Researcher: The binder covers a mostly helical surface of an archaeal 3-isopropylmalate dehydratase small subunit, where hydrophobic side chains lie among charged ones.

The target sequence is: MTTKAITGKVLRIFPQDTNTDEIISGKYKYDELDLNKLAVHTFESIDPDFYTDSKQVKNPIIVSAPNFGCGSSREQAPQVIKACGVVCIIAESFARIFYRNGFNIGLPLIECAGVAEKIHRGDELRIDFENGSIGNLTTGEEYDFNPIPAFMQELLDAGGLLKYLKERGGYETD

The starting 81-residue minibinder is: HPSPEEAVEEFIRDIEEFLRDDPGDISEEEIVRILIKLIEFADSVSDTNRERVIKVLEILEERTSDEYARELLEFVIDMLQ

Co-folded model of the target and the binder:
């Protein structure tokens, strides 16, 4: 099964160097909170309405300036974003660890030059993974991105690293 | 259910026992099984224990001729750093 396209609406545009503490504070005891309870706190220090708004938008997309997900290595950061219903993050660049952690849980992360200046909150986007393009349905513009590496695409198709490994080994993927 | 420290110790012990039995060329299937166990607790591994886990995975990488298994191991090793 191949993820071919995603259509969604830009919920937010975040600035350069949006870090993992801004995505989800380290003050929460991750072991004691399930993911859905933790997700209500996503971006709470810099955007207190993020969670509420994410539940009112079908297929929300995040757009960001460079270096999204920098700071401490925190696997919960992409997890809470996905739990908010975010279907894709498009950034000018990602911190390396955040990039891998997103694909590990089946969250598409796309690097696209100049995206934070070209796309605005509320724009509707069609992301074509096969051709490596983003169509802005609101403006009519189109942007190219480098195709996702083949292995990362396999992780997306499975829904994450653990599911990918279980499918390859013949185990249940519950 | 073991603590993160107990999960790491059990993981390393199981692999060391597996290697002590001289398994020969380690198959992709065996590598996938090992990685599944690791991934279930990997987000709880301390910095110190990450290094220990990485060393064990590097030994497994040397003991498999399967190119896909090597790519998986390299991906997970890089993930842990």

How does it sit?

Modeller: Binder helix 2 lies along target L161, L162 and L165, while helix 4 runs from target F151 to R100. All structures and binding effects here are computed, not measured. Each design is compared with the incumbent, the best so far.

Researcher: Binder I36, in helix 2, packs against target L165, K166 and Y171. What does I to M at position 36 do?

Modeller: The design ranks worse. Methionine keeps those partners, but binder Y68 loses its hold on target Y164. The site may prefer isoleucine's compact shape.

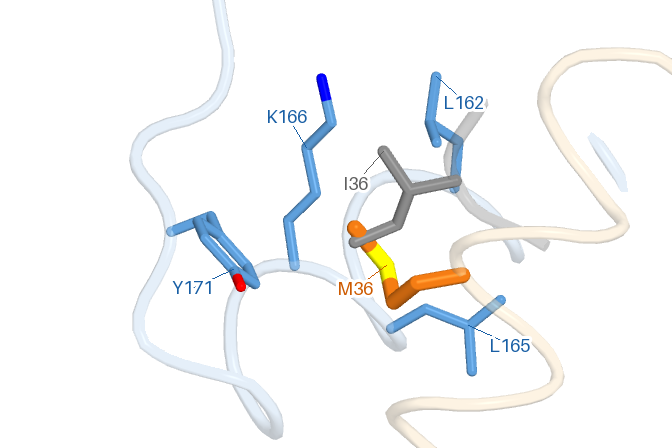
I to M at position 36 near target L165, K166 and Y171, with the old side chain gray, the new one orange and the target blue. Here and below, any dashes link polar atoms that lie close in one sampled model; the text follows the consensus of the predictions, so the two can differ.

Researcher: What about V to I at position 32 with L to M at position 72? Both old residues touch target L165, and L72, in helix 4, also meets target F151.

Modeller: Predicted affinity increases, making this the incumbent. I32 adds target R168 and G169, and M72 adds target Y164 as binder Y68 releases it. Longer side chains probably fill the space better, though neither mutation can be credited alone.

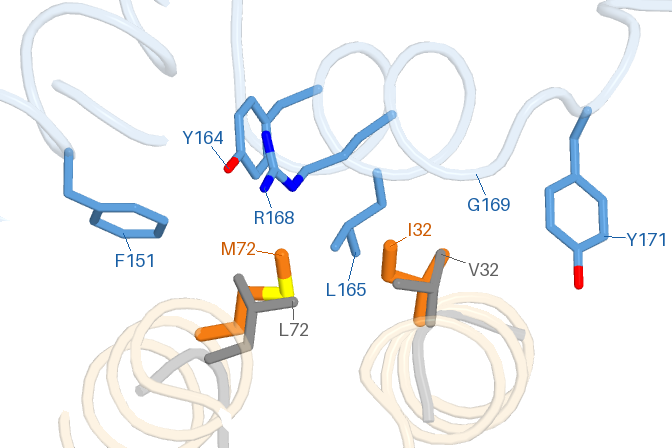
V to I at position 32 and L to M at position 72, around target F151, Y164, L165 and R168.

Researcher: And I to R at position 36, where isoleucine now touches target L162, L165, K166 and Y171?

Modeller: That ranks far worse. Arginine meets target G169 and hydrogen-bonds to the Y171 backbone, abandoning both leucines. A charged group seems poorly suited to this hydrophobic patch.

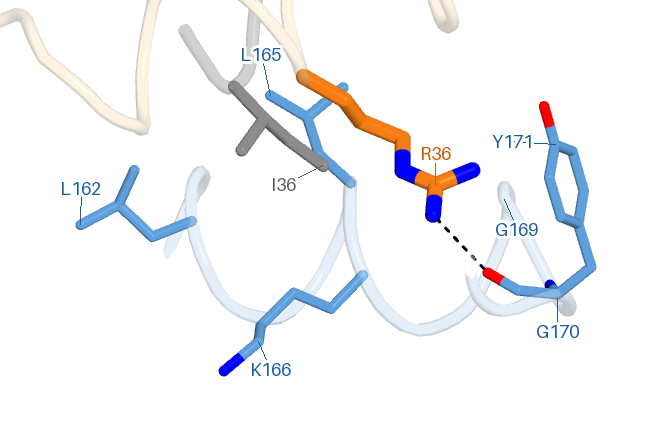
I to R at position 36, with target L165, K166, G169 and Y171.

Researcher: Binder R33, in helix 2, only grazes target Y171. How does R to F at position 33 fare?

Modeller: Predicted affinity decreases sharply. Phenylalanine also just brushes that tyrosine, so the contacts offer no explanation.

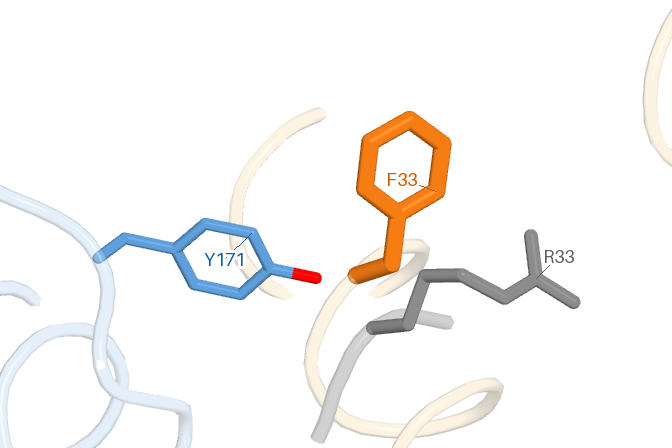
R to F at position 33, beside target Y171.

Researcher: Take R to V at position 33, by that same tyrosine, with M to I at position 72, which contacts target F151, Y164 and L165.

Modeller: The pair is predicted to be strongly deleterious. No reliable binding arrangement emerges, so there are no new contacts to interpret.

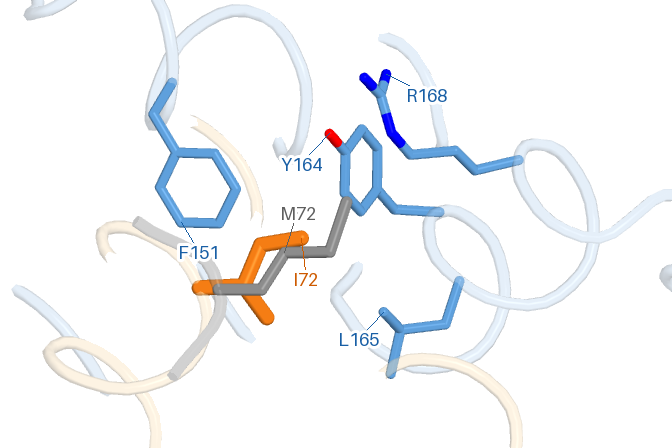
M to I at position 72, among target F151, Y164, L165 and R168.

Researcher: Binder E28, in helix 2, forms a salt bridge with target R168, and loop residue Q81 skims target R96 and I97. What of E to F at position 28 plus Q to E at position 81?

Modeller: This ranks far worse, and the binder's placement is uncertain. Losing the salt bridge may contribute, but the two effects cannot be separated.

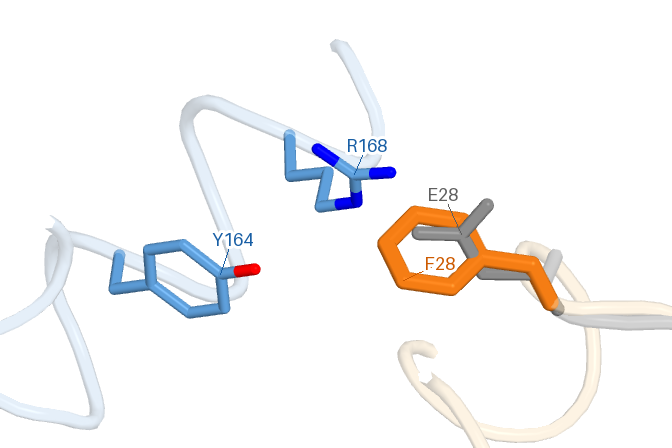
E to F at position 28, overlaid on the earlier design's pose near target Y164 and R168.

Researcher: What does M to I at position 72 do alone, given methionine's contacts with target F151, Y164 and L165?

Modeller: Predicted affinity decreases. The partners are unchanged, but isoleucine branches close to the backbone and may fit less comfortably in this stretch of helix.

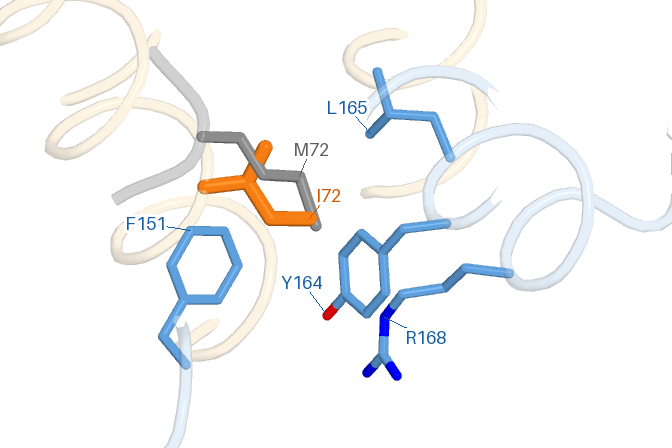
M to I at position 72, facing target F151, Y164 and L165.

Researcher: Binder M79, in helix 4, rests on target N104 and L161. How about M to Q at position 79?

Modeller: It ranks much worse. Glutamine shifts to target R100 and hydrogen-bonds with N101, which apparently cannot replace the nonpolar contact with L161.

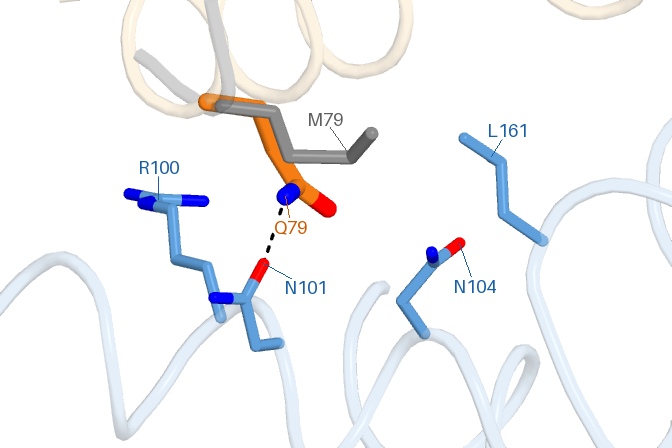
M to Q at position 79, with target R100, N101, N104 and L161.

Researcher: And R to L at position 33, where arginine hardly reaches target Y171?

Modeller: Predicted affinity decreases steeply, although leucine does pack against the tyrosine. Every hydrophobic replacement here has fared badly, so arginine may matter for its charge or for the binder's own fold.

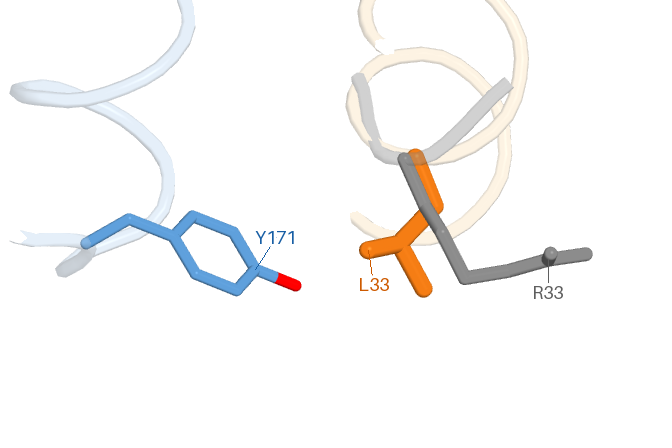
R to L at position 33, next to target Y171.

Researcher: Binder D78, in helix 4, makes salt bridges with target R96 and R100. What follows from D to N at position 78?

Modeller: The mutation is predicted to be neutral. Asparagine loses both bridges but still leans on R100, suggesting that the charge adds little.

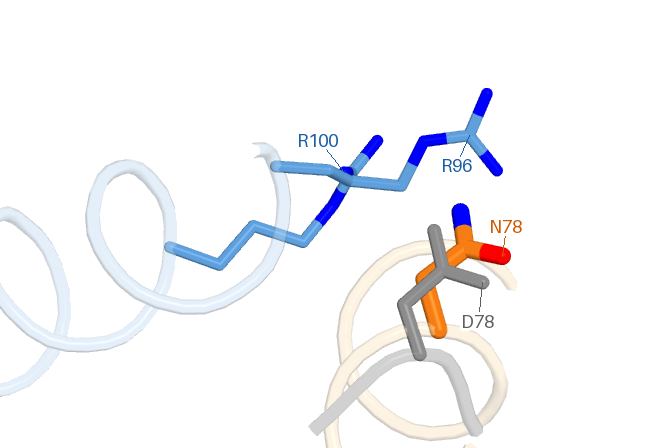
D to N at position 78, near target R96 and R100.

Researcher: Binder I39, in helix 2, sits against target L161 and L162. What about I to F at position 39?

Modeller: The ranking hardly moves. Phenylalanine covers the same leucines, so extra bulk seems tolerated but unrewarded.

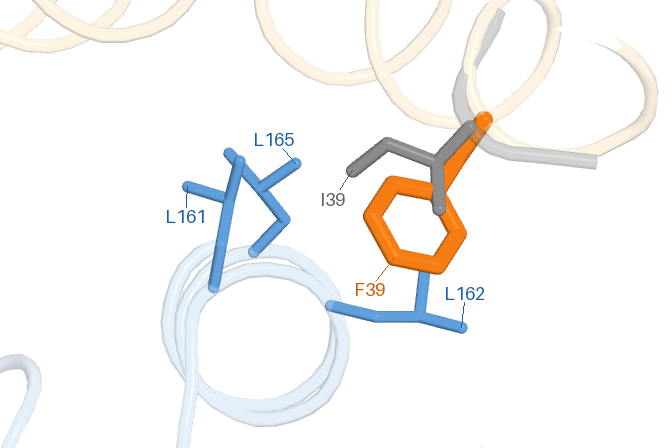
I to F at position 39, by target L161 and L162.

Researcher: Binder F75, in helix 4, touches target R100, N104, F151, M152, L155 and L161. How does F to Y at position 75 compare?

Modeller: Predicted affinity is about the same. Tyrosine keeps that packing and adds hydrogen bonds to target N104 and the R100 backbone, which perhaps only repay the cost of taking its hydroxyl out of water.

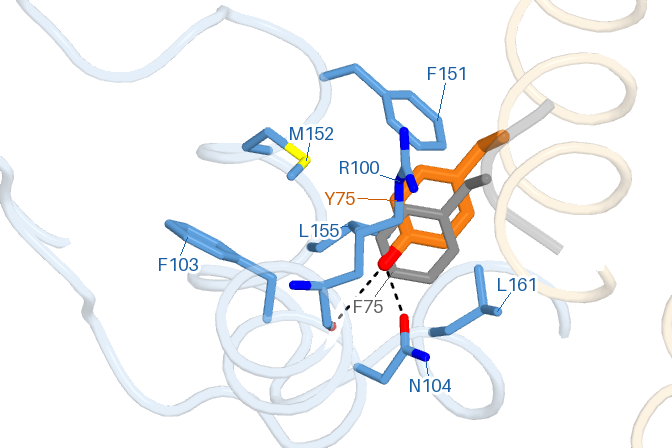
F to Y at position 75, amid target R100, N104, F151 and M152.

Researcher: And F to M at position 75, replacing the ring in that same pocket?

Modeller: It ranks better and becomes the incumbent. Methionine retains target R100, N104, F151 and M152, lets go of the leucines, and gains a backbone hydrogen bond with N104. Binder R50 also pairs with target E75. A flexible chain may let the helix settle better than either ring does.

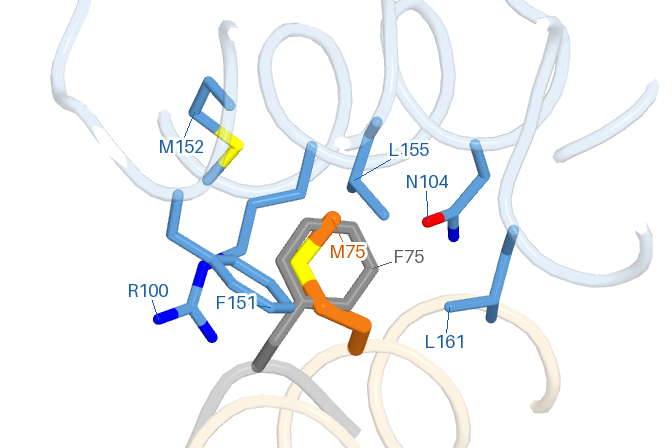
F to M at position 75, with target R100, N104, F151 and M152.

Researcher: Consider E to Y at position 28 with I to W at position 36. The glutamate pairs with target R168, and the isoleucine touches target L165, K166 and Y171.

Modeller: Together they are predicted to be highly deleterious, with no dependable docked structure. A lost salt bridge, crowding by tryptophan, or both could be responsible.

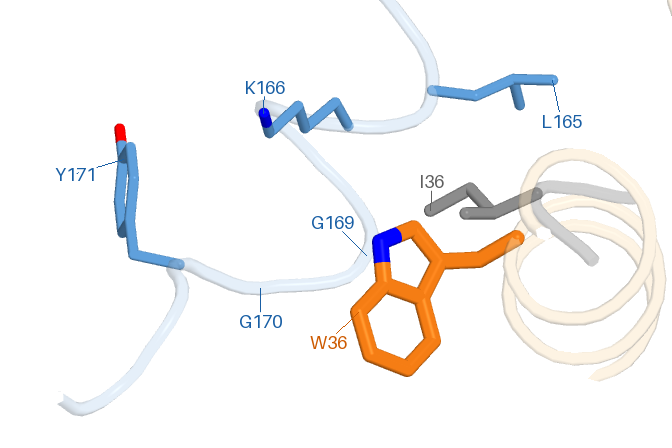
I to W at position 36, near target L165, K166 and Y171.

Researcher: In helix 4, binder E71 touches target F151, while L80 has no consistent partner. What about E to Y at position 71 and L to M at position 80?

Modeller: The design ranks about level and is not kept. Y71 still meets target F151, and M80 finds no lasting contact. Elsewhere, binder E40 pairs with target K166 while binder R50 leaves target E75, changes that may offset each other.

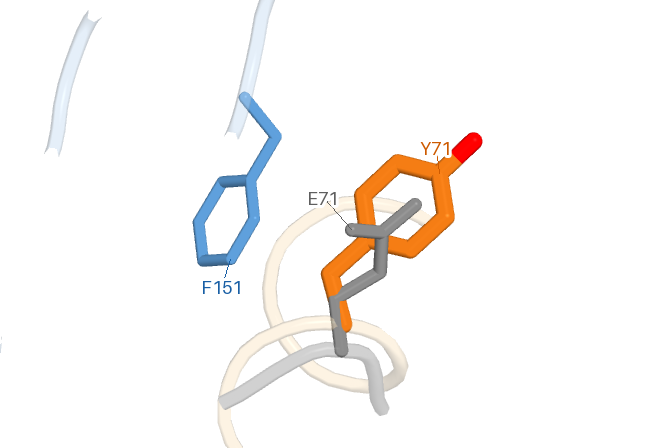
E to Y at position 71, beside target F151.

Researcher: What happens with M to W at position 72, against target F151, Y164 and L165?

Modeller: It is predicted to be neutral. Tryptophan keeps those contacts and reaches target R168, but binder E28 packs less on that arginine and binder Y68 loses a hydrogen bond to target E154. The ring seems to fit at its neighbours' expense.

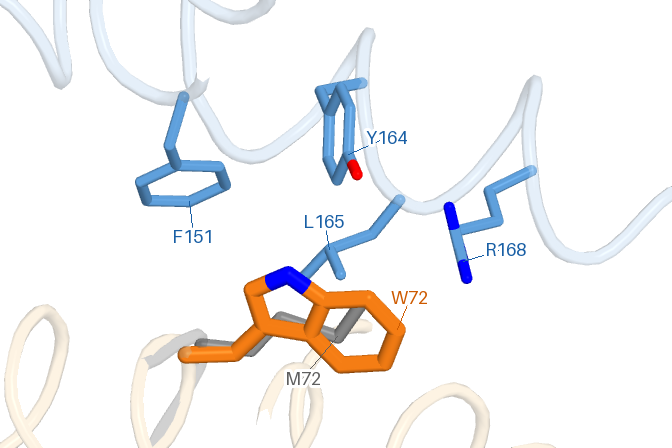
M to W at position 72, with target F151, Y164, L165 and R168.

Researcher: Binder E29, in helix 2, has no regular partner, while D78 touches target I97 and forms a salt bridge with R100. What of E to Q at position 29 with D to A at position 78?

Modeller: Predicted affinity increases greatly, and both are kept. Q29 hydrogen-bonds to the backbone of target G169. A78 packs on target R100 and makes a backbone hydrogen bond with N101, while binder M75 regains target L155 and L161. Glutamine may anchor one helix as small alanine lets the other approach, but their shares are unknown.

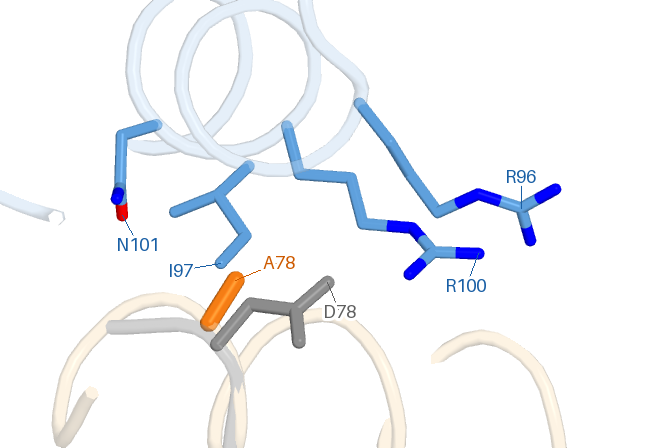
D to A at position 78, near target I97, R100 and N101.

Researcher: Which design is best overall?

Modeller: That one, which carries Q29, I32, M72, M75 and A78. It ranks far better than the start and has a confidently predicted interface.

Its sequence is: HPSPEEAVEEFIRDIEEFLRDDPGDISEQEIIRILIKLIEFADSVSDTNRERVIKVLEILEERTSDEYAREMLEMVIAMLQ

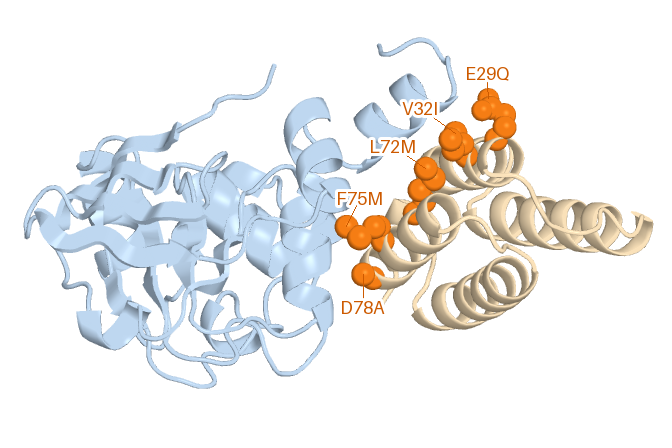
The final complex, with the target pale blue, the binder pale orange and side chains that differ from the start as orange spheres.

Researcher: So what does this target want from a binder?

Modeller: The predictions favor hydrophobic side chains at binder positions 32, 36 and 39 over target L161, L162 and L165, with isoleucine preferred at 36. They favor flexible methionines at 72 and 75 around target F151, where large rings bring no gain. At the edges, they support E28 opposite target R168, and Q29 together with small A78; position 78 needs no negative charge. They argue against arginine at 36, isoleucine at 72, glutamine in place of M79, and hydrophobic replacements for R33, however slight its contact looks.